Target, a helix-turn-helix domain-containing protein from Hyphomicrobiales: MPAKRELTMRQIRQMLRLARDGVSAREIGRTLGVARSTIQDNLKRASTAGLAWPLAGDLTDAVLEQRLFAHAGVRRLPPAS

Starting nanobody (VHH), numbered sequentially along the chain: QVQLQESGGGLVQAGGSLRLSCAASGSTSGINVMGWYRQAPGKQRELVAHSNSRGITAYADSVKGRFTISRDNAKNTVYLQMNSLKPEDTAVYYCNAWVLYPRGTGTNYWGQGTQVTVSS

Structure prediction before any mutation:
Amino acid sequence: MPAKRELTMRQIRQMLRLARDGVSAREIGRTLGVARSTIQDNLKRASTAGLAWPLAGDLTDAVLEQRLFAHAGVRRLPPAS
Amino acid sequence: QVQLQESGGGLVQAGGSLRLSCAASGSTSGINVMGWYRQAPGKQRELVAHSNSRGITAYADSVKGRFTISRDNAKNTVYLQMNSLKPEDTAVYYCNAWVLYPRGTGTNYWGQGTQVTVSS
């Protein structure tokens, strides 16, 4: 799907933590087994959404996903919403 | 390029309160996160509290319920209200700003630190 992300929410959280610690997008990609460009795109998405590590302890994966991808398919809204 | 100026540290008795301030200047429109870290002698620097650009906060477990972070976006200033202080809160407190630049480059900016000493 065009709104599909290549990282799970667990991996998104790990990416944010590593980036906050100063790990480069190249090294994060190696750690998570994805391309550097995928990390760069997701870091930009998180920044645009105002998200950074550490996240609030009550920020569920559902809320995190909504914050990151709610507008990913502006012409393709999430199916259930 | 972000410059950070801390203030508000000092000596206080256990059970007391302090309010730290940190004013950011320079290229402040790019700041994603502002917050506070602390470092006690012989220990690693640890997160105390931070607030991101959307107002989501996070706190170290050891300070939850006692410390409150807030931001004044008009002044590019972050505050740390520290209540019910304990001797173990004694440390140098550093203001931090984190900027995510284009292409996924993240950069931390640090203040010079302000000493907080809590006497028993």

All structures and outcomes here are computed, with designs compared by a predicted score and nothing measured in the laboratory.

## Step 1: Ser53, Ile56 and Leu100

The binder receives aspartate in place of Ser53, threonine in place of Ile56 and isoleucine in place of Leu100. On the target, Ser53 grazes Gly50, Ile56 rests on Ala56, and Leu100 lies against Leu43 and Ser47.

The variant is inferior by the score to the starting design, which remains the template for further mutations. No reliable binding pose emerges, and the three effects cannot be separated.

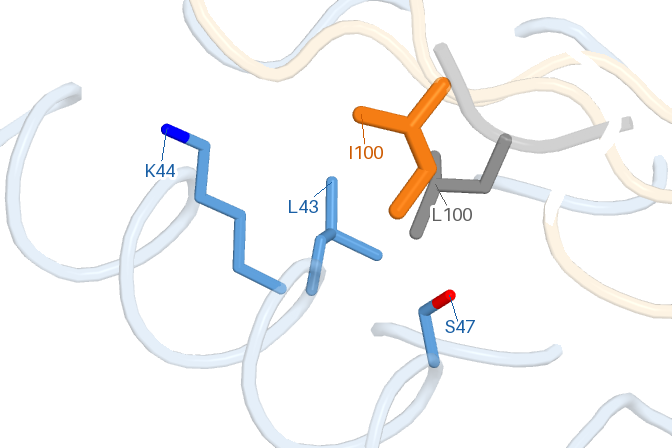
Isoleucine (new side chain, orange) in place of Leu100 (old, gray), with target Leu43, Lys44 and Ser47 (blue). These views use one predicted model apiece and draw its polar contacts as dashes; a bond that most other predictions lack is treated as absent in the text.

## Step 2: His50, Arg103 and Asn108

This step puts leucine in place of His50, threonine in place of Arg103 and glutamate in place of Asn108. All three originals hydrogen-bond to the target: His50 to the backbone of Pro54, Arg103 through its own backbone to Gln40, and Asn108 to Arg20.

By the score, the result is inferior to the template, and its placement is uncertain. Leucine cannot reproduce the histidine's hydrogen bond, which may contribute.

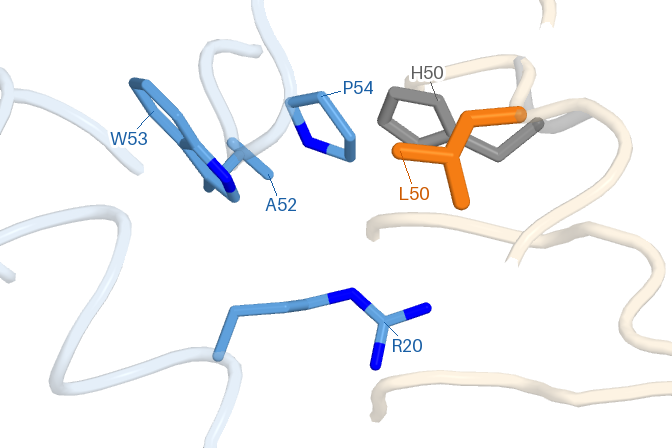
Leucine in place of His50, overlaid on the earlier pose near target Arg20, Ala52 and Pro54.

## Step 3: Ile56, Tyr101 and Pro102

CDR2 takes serine in place of Ile56, which packs against target Ala56. CDR3 takes aspartate in place of Tyr101 and serine in place of Pro102, neither of which contacts the target consistently.

This combination is superior by the score and becomes the template. Ser56 only brushes target Gly50 and Arg67, and the new CDR3 residues make no stable contact. Binder His50 and Arg54 gain packing on target Ala52 and Thr48, respectively, while binder Trp98 and Leu100 each lose some. These exchanges do not clearly explain the gain.

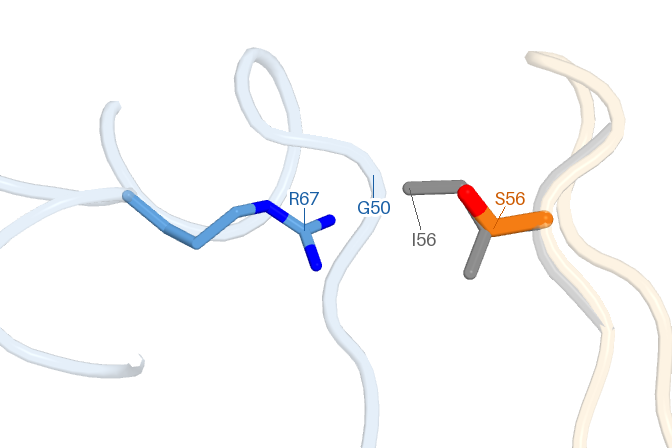
Serine in place of Ile56 near target Gly50 and Arg67, with the old binder overlaid on the new pose.

## Step 4: Trp98

The sole mutation is glutamine in place of Trp98. This CDR3 residue lies against the target's helical Ala19 and Arg20 and hydrogen-bonds to the Ala19 backbone.

The variant is far inferior by the score, and no dependable pose is found. Glutamine can hydrogen-bond but lacks the broad indole surface, so packing on the alanine and the arginine's aliphatic stem is probably what matters.

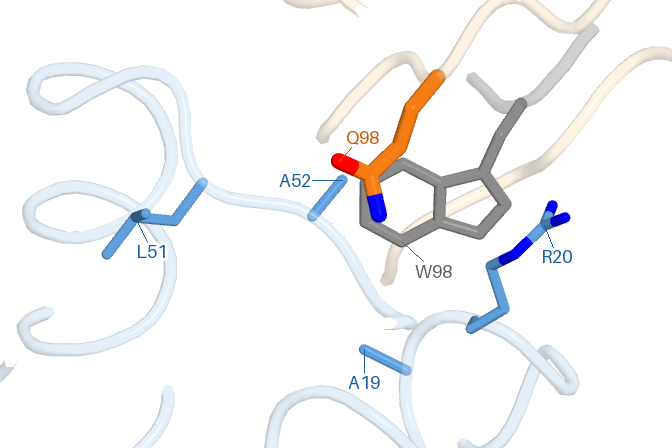
Glutamine in place of Trp98, with target Ala19, Arg20 and Ala52.

## Step 5: Asn96, Leu100 and Gly104

CDR3 receives aspartate in place of Asn96, proline in place of Leu100 and serine in place of Gly104. Asn96 hydrogen-bonds to target Arg20, Leu100 packs against target Leu43, and Gly104 skims target Ala25, Gln40 and Leu43.

The score rates this design far inferior, and its pose is unresolved. Aspartate could in principle pair with the arginine, but proline and serine may restrict the loop's backbone.

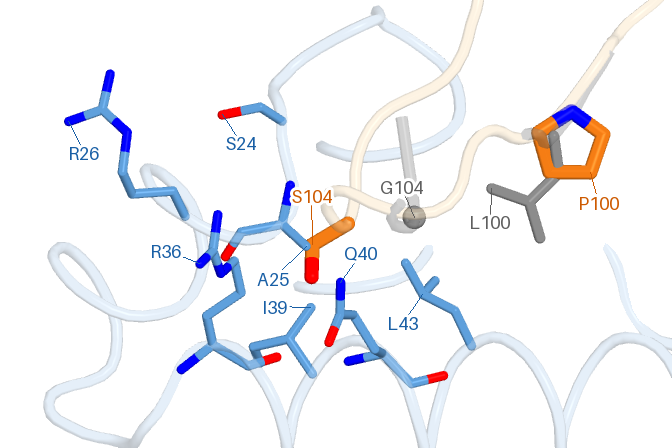
Serine in place of Gly104 and proline in place of Leu100, overlaid on the earlier pose near target Ala25, Gln40 and Leu43.

## Step 6: Asn32, His50 and Gly104

The mutations are histidine in place of Asn32, leucine in place of His50 and methionine in place of Gly104. Asn32, in CDR1, hydrogen-bonds to target Ser47. His50 touches target Ala52 and bonds to the Pro54 backbone, while Gly104 sits lightly against the target's Gln40 region.

Again the variant is far inferior by the score, with no credible pose. Both designs carrying Leu50 fare poorly, although neither isolates it.

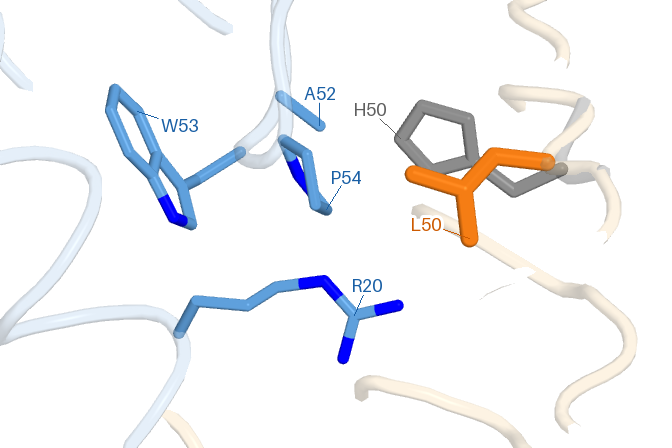
Leucine in place of His50, superimposed on the earlier pose beside target Ala52, Trp53 and Pro54.

## Step 7: Arg54 and Ala58

CDR2 receives glutamine in place of Arg54 and aspartate in place of Ala58. Arg54 packs against target Thr48 and bonds to its backbone, and Ala58 just reaches target Pro54.

The pair is far superior by the score and is carried forward. The binder shifts, with Gln54 hydrogen-bonding to target Arg67 and the Gly50 backbone, and Asp58 packing against target Pro54. Binder Val33 and His50 now engage target Arg20, while binder Asn32 and Leu47 lose their contacts. Removing a positive charge that began near target Arg67 plausibly helps, but either mutation could be responsible.

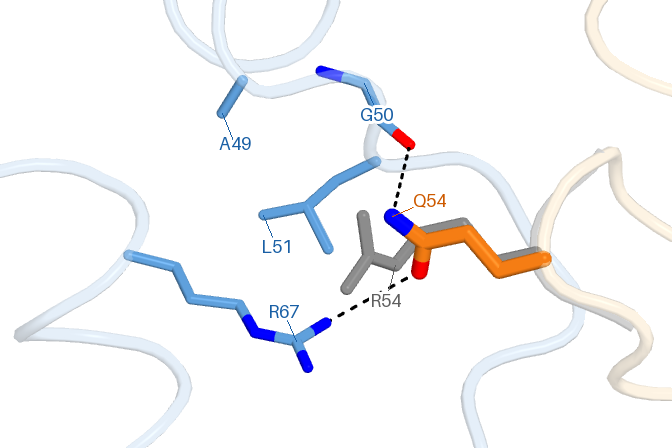
Glutamine in place of Arg54 near target Gly50 and Arg67, with the old binder overlaid on the new pose.

## Step 8: His50, Asn52 and Gly104

This variant has asparagine in place of His50, serine in place of Asn52 and threonine in place of Gly104. On the target, His50 bridges Arg20 and Pro54, Asn52 bonds to the backbone of Ala52 and Pro54, and Gly104 grazes Gln40, Leu43 and Lys44.

It proves far inferior by the score and cannot be placed with confidence. The smaller CDR2 side chains may fall short of their partners, or threonine may crowd the target helix.

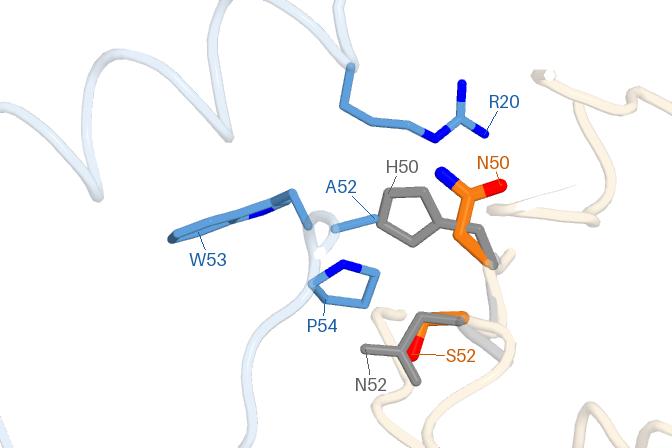
Asparagine in place of His50 and serine in place of Asn52, overlaid on the earlier pose with target Arg20, Ala52 and Pro54.

## Step 9: Asp58

The binder takes tyrosine in place of Asp58, which rests against target Pro54.

By the score, this is far inferior to the template. Tyr58 packs against target Leu55 and Ala56 instead, and the binder moves. Several earlier contacts return, but binder Val33 and His50 release target Arg20. The large ring seems incompatible with the pose reached in step 7.

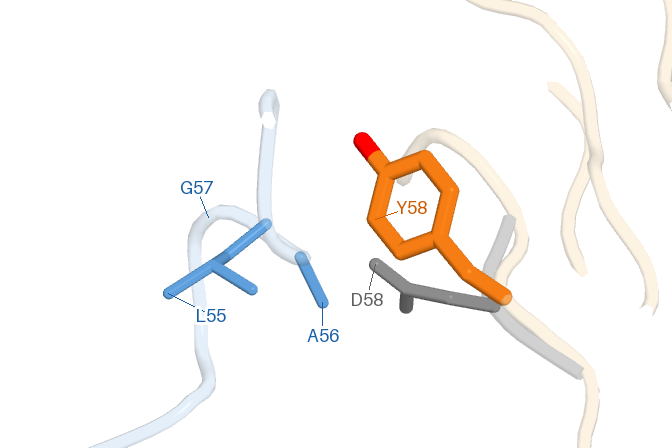
Tyrosine in place of Asp58 near target Leu55 and Ala56, with the old binder overlaid on the new pose.

## Step 10: Ser56 and Leu100

Here the binder has isoleucine in place of Ser56 and arginine in place of Leu100. In the current template, Ser56 hydrogen-bonds to the target backbone at Pro54, Leu55 and Ala56. Leu100 packs against target Ser47 and bonds to it through the main chain.

The outcome is far inferior by the score, without a trustworthy pose. Isoleucine lacks the serine hydroxyl, and arginine brings positive charge toward a helix that already carries target Lys44; either could be costly.

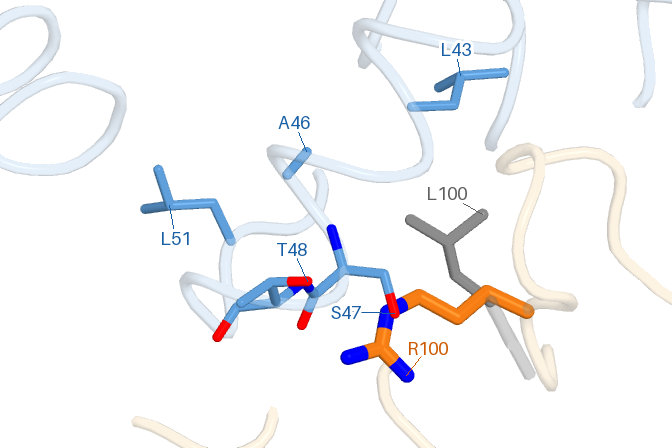
Arginine in place of Leu100, overlaid on the earlier pose near target Leu43, Ala46 and Ser47.

## Step 11: Gly104

The single change is tyrosine in place of Gly104, which lightly touches target Gln40, Leu43 and Lys44.

The score ranks the variant far inferior. Tyr104 packs against all three residues, but the pose shifts. Binder Val33 and His50 lose their packing on target Arg20, and binder Arg103 approaches the like-charged target Arg36. The added local contact apparently costs a better fit elsewhere.

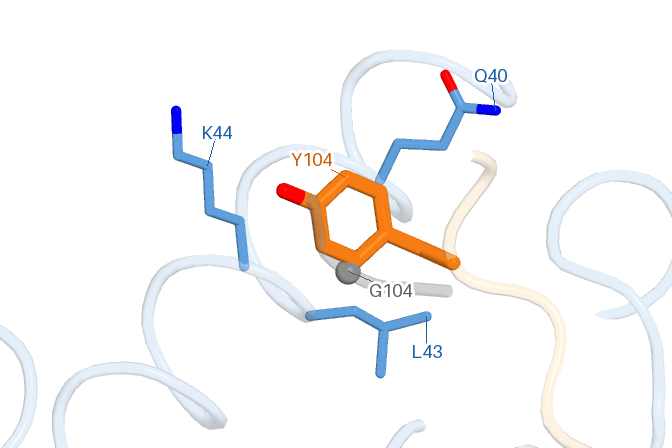
Tyrosine in place of Gly104, with target Gln40, Leu43 and Lys44.

## Step 12: Ser53, Ser56 and Leu100

This step combines proline in place of Ser53, tyrosine in place of Ser56 and proline in place of Leu100. Ser53 grazes target Gly50, Ser56 bonds to the target's Pro54–Ala56 backbone, and Leu100 contacts target Ser47.

The design is far inferior by the score, and no convincing pose results. The prolines could distort both binding loops, and tyrosine is unlikely to reproduce the serine's short-range bonds.

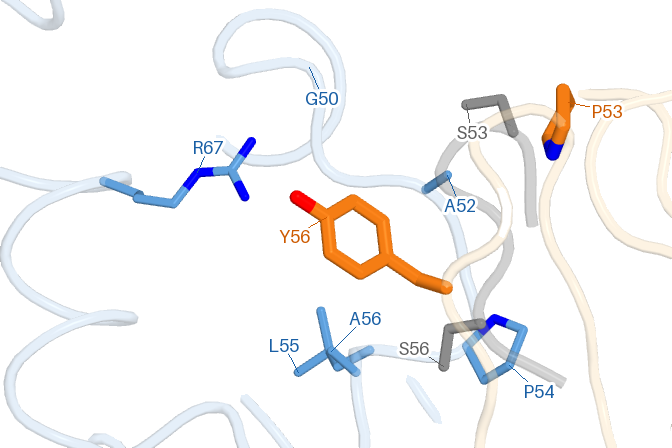
Tyrosine in place of Ser56 and proline in place of Ser53, with target Gly50, Pro54 and Ala56.

## Step 13: Thr107

CDR3 receives isoleucine in place of Thr107, a residue with no persistent target contact.

The variant is superior by the score and becomes the template. Ile107 likewise makes no lasting contact, and neighboring Asn108 loses a hydrogen bond to target Arg20. The contacts do not account for the improvement; an effect on loop conformation is possible.

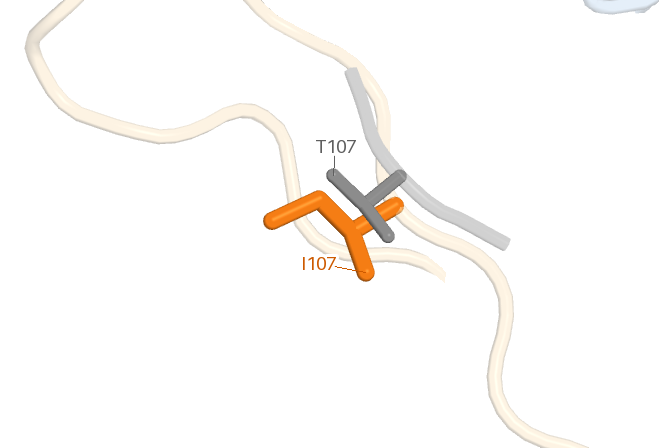
Isoleucine in place of Thr107, with no target residue close enough to be drawn.

## Step 14: Ser56, Asp101 and Ser102

The mutations are histidine in place of Ser56, glutamine in place of Asp101 and glutamate in place of Ser102. Ser56 bonds to the target's Pro54–Ala56 backbone, the Asp101 backbone now bonds to target Ser47, and Ser102 brushes target Lys44 and Ser47.

Together they are far inferior by the score. His56 packs against target Leu55 and Ala56 without the serine's hydrogen bonds. Gln101 and Glu102 make no stable contact, and binder Trp98 and Leu100 lose interactions. New contacts with target Ser47 and Gly50 apparently fail to compensate.

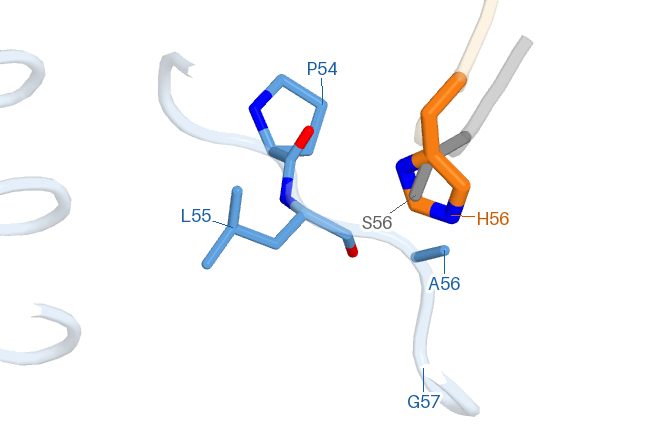
Histidine in place of Ser56, with target Pro54, Leu55 and Ala56.

## Step 15: Ser56

The binder carries only tyrosine in place of Ser56, the hydrogen-bonding partner of the target's Pro54–Ala56 backbone.

This variant is far inferior by the score. Tyr56 retains packing on target Ala56 but none of those bonds, and binder Trp98 loses contact with target Ala52. The site appears to need a hydroxyl held close to the binder's main chain.

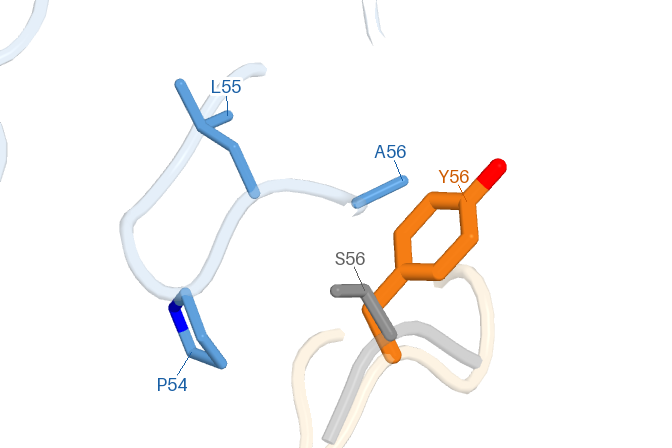
Tyrosine in place of Ser56, beside target Pro54, Leu55 and Ala56.

## Step 16: Ser56 and Ser102

This step puts isoleucine in place of Ser56 and asparagine in place of Ser102. Ser56 bonds to the target loop's backbone, whereas Ser102 only skims target Lys44 and Ser47.

By the score, the pair is far inferior. Asn102 keeps the same light contacts, while Ile56 packs along target Pro54, Leu55 and Ala56 without hydrogen bonds. Their loss is the likelier cause, consistent with step 15.

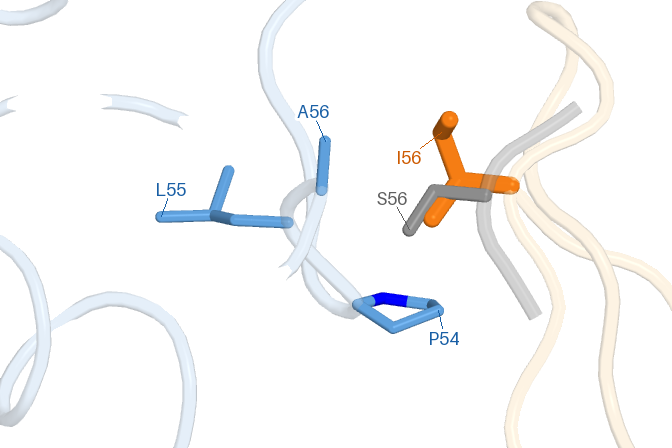
Isoleucine in place of Ser56, with target Pro54, Leu55 and Ala56.

## Step 17: Ser53, Leu100 and Ser102

The binder receives arginine in place of Ser53, lysine in place of Leu100 and alanine in place of Ser102. On the target, Leu100 packs against Ala46 and Ser47, Ser53 grazes Gly50, and Ser102 brushes Lys44 and Ser47.

The result is far inferior by the score and has no well-defined pose. The added positive charges may be unwelcome on this basic target, and the leucine's packing may also be missed.

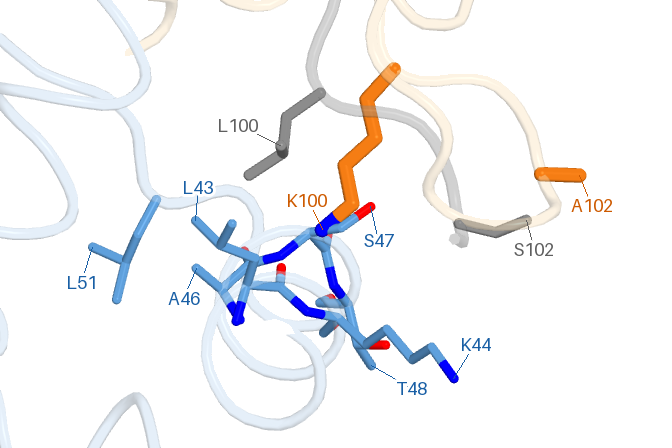
Lysine in place of Leu100 and alanine in place of Ser102, overlaid on the earlier pose near target Lys44, Ala46 and Ser47.

## Step 18: Gly104

The mutation is threonine in place of Gly104, which lies just within reach of target Gln40, Leu43 and Lys44.

The score places it far inferior to the template, and no reliable pose is obtained. Together with step 11, this suggests that the position needs glycine's small size or backbone freedom.

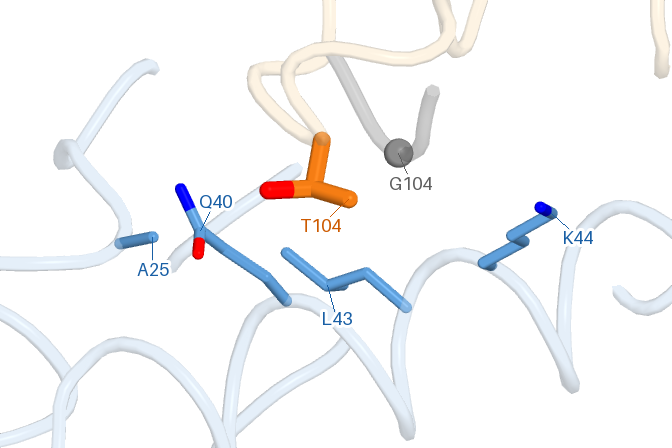
Threonine in place of Gly104, with target Ala25, Gln40, Leu43 and Lys44.

## Final design and target preferences

The best design is the template from step 13: QVQLQESGGGLVQAGGSLRLSCAASGSTSGINVMGWYRQAPGKQRELVAHSNSQGSTDYADSVKGRFTISRDNAKNTVYLQMNSLKPEDTAVYYCNAWVLDSRGTGINYWGQGTQVTVSS

It carries Gln54, Ser56, Asp58, Asp101, Ser102 and Ile107 from steps 3, 7 and 13. It is far superior to the starting design by the score, and its interface is predicted with confidence.

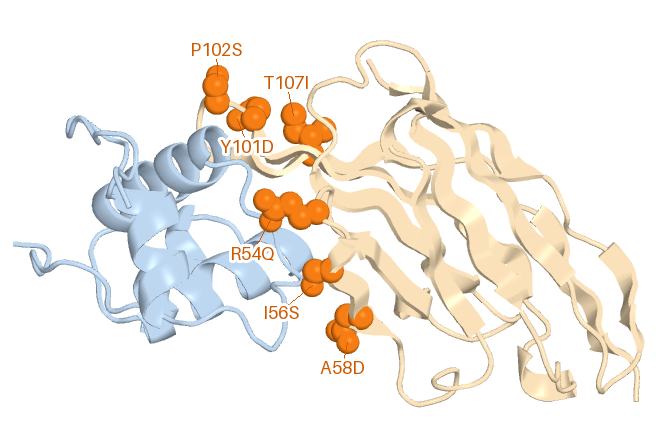
The final complex, with the target in pale blue, the binder in pale orange and side chains that differ from the start as orange spheres.

The predictions favor a binder that surrounds target Arg20, with packing from Trp98 and Val33 and hydrogen bonds from Tyr37, His50 and Asn96. Of these, only the large aromatic at position 98 is tested alone. Along the target's Ala52–Ala56 loop, they favor compact polar side chains: binder Asn52 and especially Ser56 bond to the backbone, and Asp58 fits against target Pro54. A neutral glutamine at binder position 54 suits target Arg67.

On the target's Gln40–Ser47 helix, the predictions favor a close CDR3 approach, with packing from Leu100, backbone hydrogen bonds from residues 100, 101 and 103, and glycine at 104. Isoleucine at binder position 107 helps for reasons the contacts leave open. They disfavor bulk at binder positions 56, 58 and 104, even where it adds packing. Added positive charge and new prolines in the binding loops also appear unfavorable, although these are tested only in combinations.